Student: The target is a bacterial zinc/iron-chelating domain-containing protein. The site mixes exposed aromatic rings and methionines with glycine-rich loops and charges of both signs. How does a binder cover the greasy parts without stranding the polar ones?

Target sequence: MGSEDRCAELFSCTLCGDCCKGFGGTYLTEADIVAIARYIGVSTQRLKADYTCKSGQRRVIAQGDNGYCIFWDKVCTIHPVKPRMCRQWPFIPGVLVDVANWHAMAASCPGMNTDVPDRKITECVKRSLQT

Starting minibinder: SKKDLEDIMELFKQFKGILNSDLSLDDRAETALELIGMIYKVFVRAGFKDKKRAKKVEKNLEKLAKLVDNPDAKDEAISIADEAYRLVEEEKNN

Backbone model:
């Protein structure tokens, strides 16, 4: 990150847990499955069976009975190996389609800074997705 | 609240824009799924007065979550999102 690059000011997670609660799910790549299984000490077969479910043709993280991600327990218990979708948030491709997404997303994510020019938001998201 | 319902309507517009975008299938599916999650959070916060309407919107969100990774289901997903948008609009106006 260059010395004049202020992309780090766009997002600072407040650990509110809102992204771990609710509906929709989080897709898991094969790399995510391997990393999480290794971290919690189970086989990938066990992880798939006990900690994921299908949504359409893809696997998502299972939800606990309380409506939270199965790995949420007052904190994300897999934070060091959280899935790619969680690591990318809020720097997602939808912002590049329409920067209005950033502003709509900020309504439910307190860590997002909307007091930044749209062009800068777009530049930072693009850079984040290229890495 | 009325603001929450307006936010849901804007999020549905963004959802349809994502489905119609040039993104790869993986990027479209992931972004669309994230938007469904956000819609659901605002939907719960909004507190629909009409419980039958609320159940229909919730069911539509469940259907959308299972369809967004299927490129052959784009027209169906848009149709479901349009129905949900209309139901939210009705809730806002009543």
């Amino acid at each position: 990150m260059g010395s004049e690059d202020r992309c780090a000011e766009l997002f600072s997670c407040t650990l509110c847990g809102d992204c771990c609660k609710g509906f929709g799910g989080t897709y898991l790549t094969e790399a995510d499955i391997v990393a999480i299984a290794r971290y919690i000490g189970v086989s990938t077969q066990r992880l798939k069976a006990d900690y994921t479910c299908k949504s359409g043709q893809r696997r998502v993280i299972a939800q606990g009975d309380n409506g939270y991600c199965i790995f949420w327990d007052k904190v994300c218990t897999i934070h060091p190996v959280k899935p790619r979708m969680c690591r990318q948030w809020p720097f997602i491709p939808g912002v590049l389609v329409d920067v209005a997404n950033w502003h709509a997303m900020a309504a439910s994510c307190p860590g997002m800074n909307t007091d930044v020019p749209d062009r800068k938001i777009t530049e930072c998201v693009k850079r984040s997705l290229q890495t | 609240s009325k603001k929450d319902l307006e936010d849901i309507m804007e999020l549905f517009k963004q959802f349809k824009g994502i489905l119609n975008s040039d993104l790869s299938l993986d990027d479209r599916a992931e972004t669309a799924l994230e938007l469904i999650g956000m819609i659901y959070k605002v939907f719960v916060r909004a507190g629909f007065k009409d419980k039958k309407r609320a159940k229909k919107v919730e069911k539509n969100l469940e259907k959308l979550a299972k369809l967004v990774d299927n490129p052959d289901a784009k027209d169906e997903a848009i149709s479901i999102a349009d129905e949900a948008y209309r139901l939210v609009e009705e809730e806002k106006n009543n």

Tutor: Its second helix lies across the target's F23, Y27, M85 and W89. The first helix meets the stretch from G94 to A104, while the third helix and the loop after it reach F23 and S55 to R58. All structures and outcomes here are computed, not measured, with each effect coming from a comparison of predicted interfaces.

Student: What does the binder mutation L25I do?

Tutor: Predicted affinity stays about the same. In the second helix, either side chain only grazes the target's R58. The binder's D69 loses its salt bridge to R58 at no evident cost, and the starting design remains the current lead.

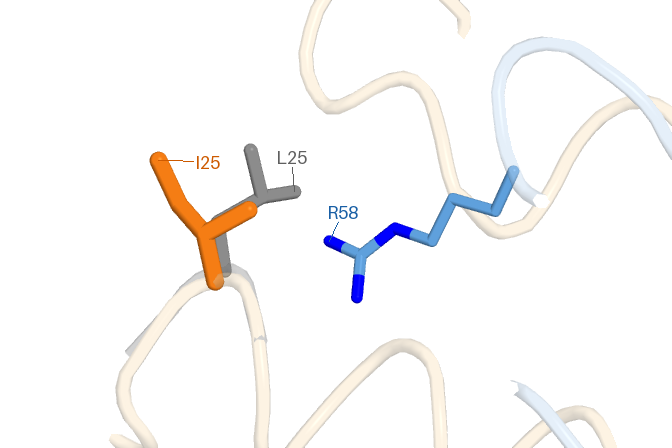
L25I beside the target's R58, with the old side chain gray, the new one orange and target residues blue. Each close-up shows one of several predicted models, with close polar atoms joined by dashes; the description keeps to bonds found in a majority of the models.

Student: What about D26S/L33Q/D69S?

Tutor: The modelled interface holds level. Both serines give up salt bridges to the target's R58, but the binder's E30 forms one, perhaps compensating. Q33 hydrogen-bonds to the target backbone at G24 and G25, where leucine simply packed. The lead is unchanged.

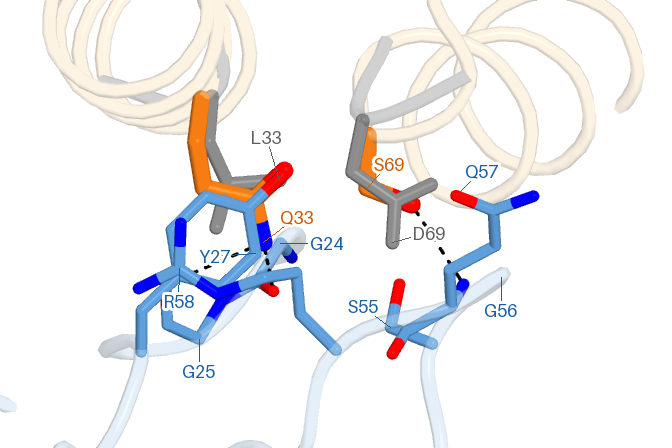
L33Q and D69S with the target's G24, G25, Y27 and S55 to R58.

Student: And L61F, in the third helix?

Tutor: It is predicted to bind about as well, and is not kept. Phenylalanine rests against the target's F23 as leucine did, so pairing the rings offers no apparent advantage.

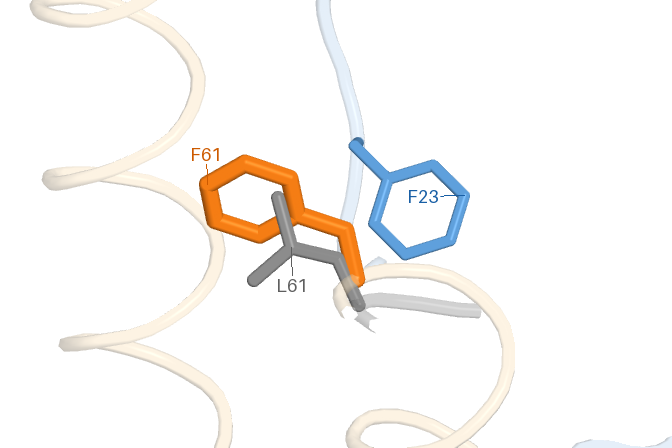
L61F next to the target's F23.

Student: How does E62V/A65L/V68W fare in that helix?

Tutor: The modelled interface deteriorates, so the set is dropped. V62 still meets the target's F23, L65 adds contact with F23 and G24, and W68 reaches Y27, S55 and R58. However, the binder's A29, E30 and L33 lose packing on Y27, M85 and G25, respectively. The added bulk may displace the second helix, though no single mutation can be blamed.

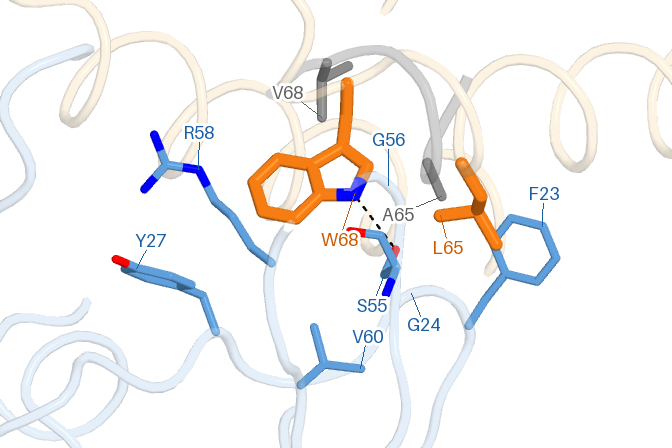
A65L and V68W among the target's F23, G24, Y27, S55 and R58.

Student: What happens with D26N/D27N/Y40W?

Tutor: There is no real shift in predicted affinity, and the lead stands. N26 hydrogen-bonds to the target's R58 in place of a salt bridge, and the binder's E30 supplies a pairing charge. N27 still touches the target's P93, and tryptophan covers G22 and F23 as tyrosine did.

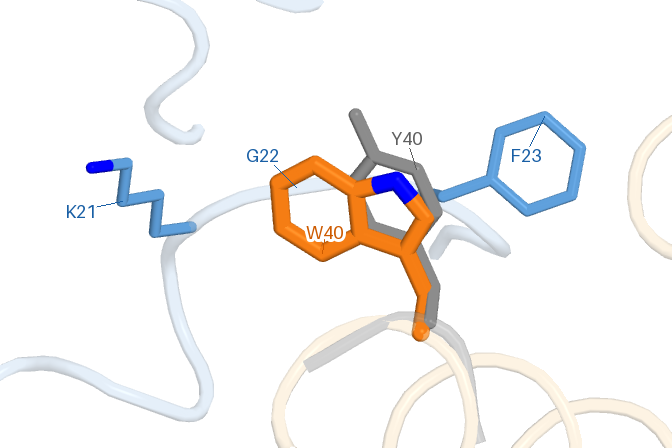
Y40W beside the target's K21, G22 and F23.

Student: And R45L, late in the second helix?

Tutor: Predicted binding is essentially unchanged, so R45 stays. Arginine only brushes the target's A107 and S108, and leucine makes no lasting contact, so there seems little to lose.

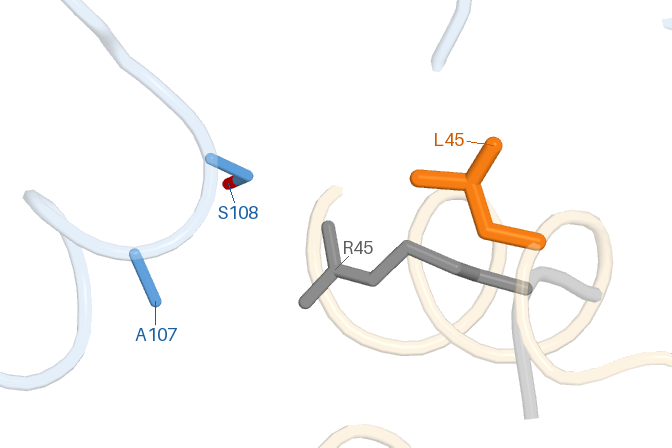
R45L near the target's A107 and S108.

Student: What if E30M removes a charge from that helix?

Tutor: The modelled interface is neither better nor worse. Methionine keeps the packing on the target's Y27 and M85 but cannot form glutamate's salt bridge to R84. The binder's D26 takes over that pairing, which may cushion the loss. The lead keeps E30.

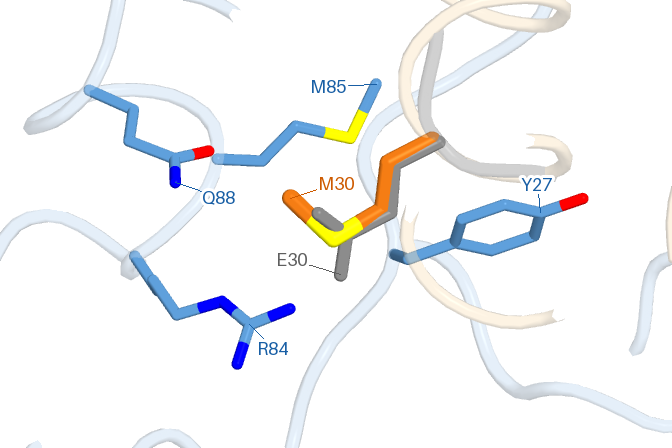
E30M with the target's Y27, R84, M85 and Q88.

Student: What does M38R do, midway along the same helix?

Tutor: Predicted affinity increases greatly, making this the current lead. Methionine lay against the target's W89 and M105. Arginine keeps the W89 contact and hydrogen-bonds to both the side chain and backbone of S108, while the binder's L35 picks up M105. Its long stem and polar tip plausibly suit this border between greasy and polar surface, though the contacts alone don't establish the cause.

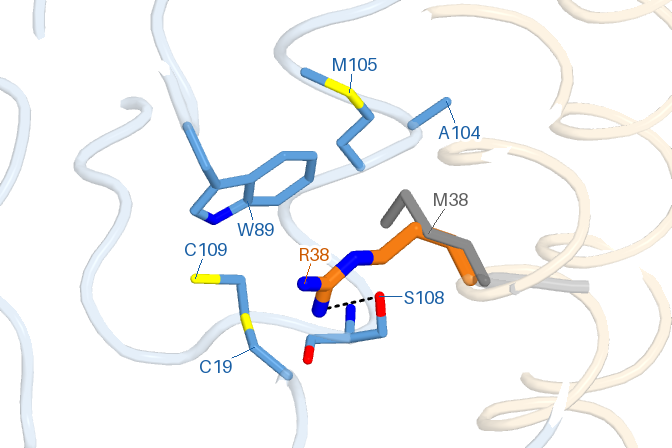
M38R with the target's W89, M105 and S108.

Student: On that lead, how does L11Y do in the first helix?

Tutor: It is predicted to bind worse, and L11 stays. Both residues sit on the target's A104, but with tyrosine the binder's D7 loses A107, and its Q14 loses A100 and a hydrogen bond to D98. The ring may be too large for this spot, disturbing its neighbors.

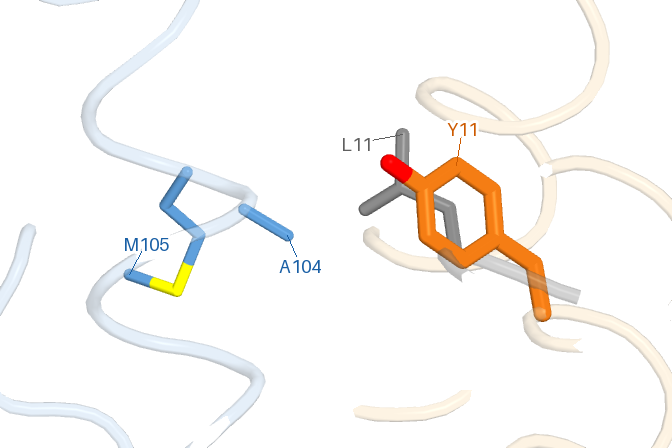
L11Y against the target's A104 and M105.

Student: What about lengthening an acid with D26E?

Tutor: Predicted affinity holds steady. Residue 26 switches its salt bridge from the target's R58 to R84, while the binder's E30 gains one to R58 and D69 loses its own. The acids appear to swap partners freely, and the lead stays put.

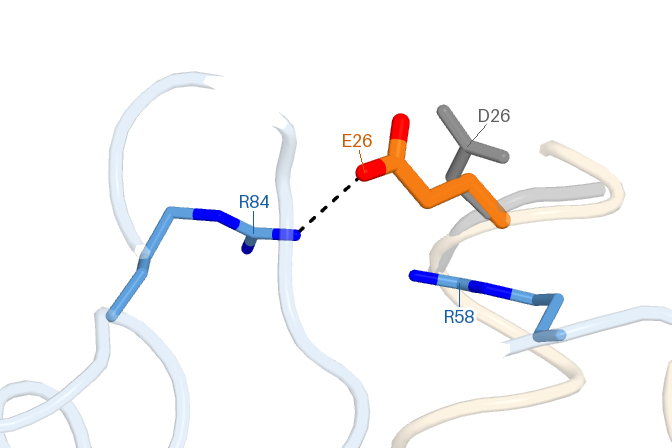
D26E with the target's R58 and R84.

Student: And R38V?

Tutor: This is predicted to bind about as well as the current lead, which keeps R38. Valine gives up the target's W89 and the hydrogen bonds to S108, packing against M105 and S108 instead. Those hydrogen bonds therefore cannot be essential. Both replacements reach S108 where methionine did not, which may matter, or methionine may simply fit poorly.

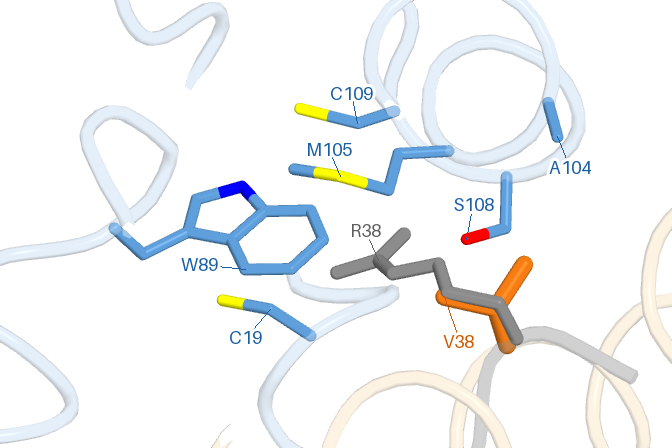
R38V with the target's W89, M105 and S108.

Student: What does the step E30T show?

Tutor: The modelled interface is much the same, so it is not adopted. Threonine retains the target's M85 but loses Y27 and the salt bridge to R84. Once again the binder's D26 pairs with R84.

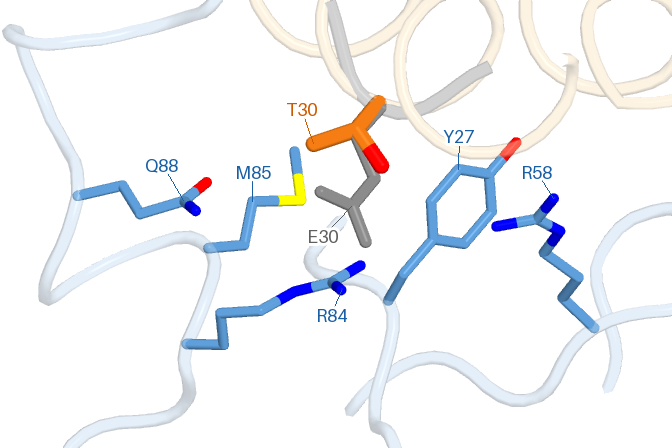
E30T near the target's Y27, R58, R84 and M85.

Student: How about Q14R, in the first helix?

Tutor: The modelled interface improves, and R14 joins R38 in the current lead. Glutamine hydrogen-bonded to the target's D98 and the backbone of N101. Arginine forms a salt bridge with D98 and lies along A100, N101 and A104, so matching charge and longer reach probably both help. The binder's T31 also gains a hydrogen bond to the target's G94 backbone.

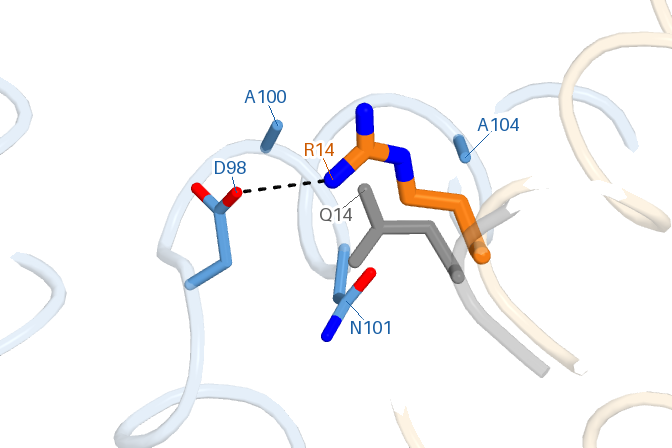
Q14R with the target's D98, A100, N101 and A104.

Student: What comes of E34H/K41I/L61I?

Tutor: Predicted affinity increases, and all three are carried forward. H34 keeps glutamate's contacts with the target's M85 and W89 and adds I92. I41 trades lysine's C19 contact and hydrogen bond to the D18 backbone for packing on S108, still touching D18. I61 reaches F23, which L61 no longer steadily touched in the preceding lead. Removing an acid from a greasy patch and extending the packing could both help, but the credit cannot be divided.

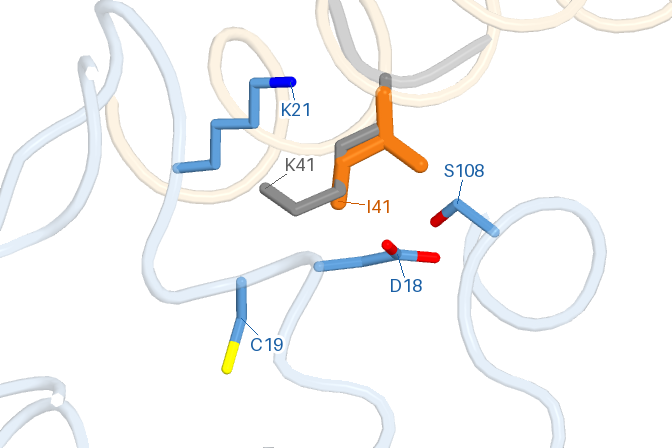
K41I with the target's D18, C19, K21 and S108.

Student: And E58F, in the binder's third helix?

Tutor: Little changes in predicted binding, and E58 is retained. Glutamate touches the target's F23, whereas phenylalanine finds no stable partner. Being near a target ring does not guarantee stacking.

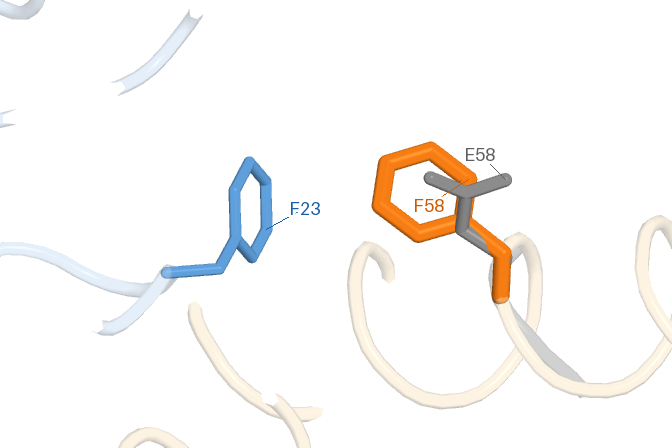
E58F near the target's F23.

Student: What about shortening an acid with E30D?

Tutor: Predicted affinity is about equal, leaving the lead as it is. Aspartate preserves the salt bridge to the target's R84 and the packing on M85, but loses Y27. Every residue tried here touches M85, while neither charge nor length seems decisive.

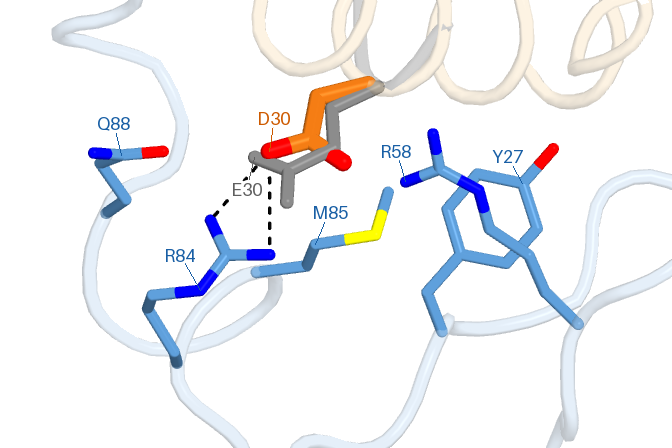
E30D with the target's Y27, R58, R84 and M85.

Student: And I36S, in the second helix?

Tutor: The modelled interface scarcely changes, so I36 stays. In the current lead, isoleucine only skims the target's G24, and serine has no persistent contact, suggesting that this position contributes little.

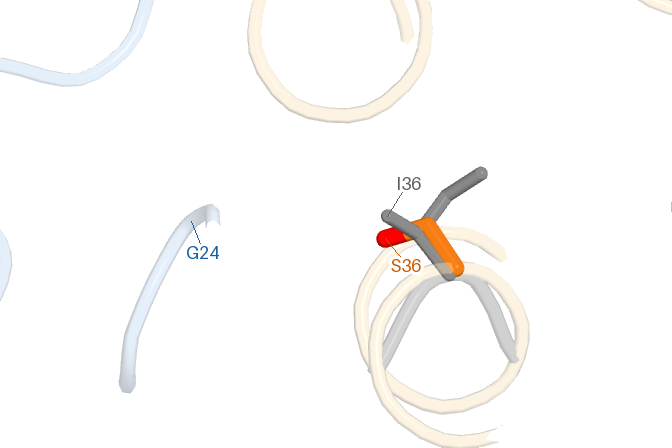
I36S near the target's G24.

Student: Which design comes out best overall?

Tutor: The one carrying Q14R/E34H/M38R/K41I/L61I. It is predicted to bind far better than the starting design, and its modelled interface is confident.

Final sequence: SKKDLEDIMELFKRFKGILNSDLSLDDRAETALHLIGRIYIVFVRAGFKDKKRAKKVEKNIEKLAKLVDNPDAKDEAISIADEAYRLVEEEKNN

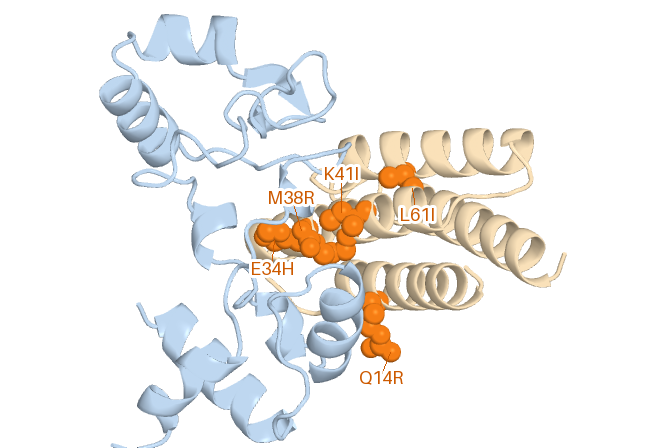
The final complex, with the target pale blue, the binder pale orange and side chains that differ from the start as orange spheres.

Student: So what does this target want from a binder?

Tutor: The predictions favor arginine or valine over methionine at binder position 38, facing the target's W89, M105 and S108, and arginine at 14, pairing with D98. As a set, they favor histidine at 34 on the M85, W89 and I92 patch, isoleucine at 41 by D18 and S108, and isoleucine at 61 on F23.

Around the target's R58 and R84, individual acids at binder positions 26, 30 and 69 look replaceable, though every variant keeps some acid nearby. Positions 25, 36 and 45 tolerate the changes tried, and new or larger rings at 40, 58 and 61 bring no predicted gain.

The predictions favor keeping leucine over tyrosine at 11, against the target's A104, and avoiding the bulky E62V/A65L/V68W combination. In both cases, larger side chains touch the target while their neighbors lose contact.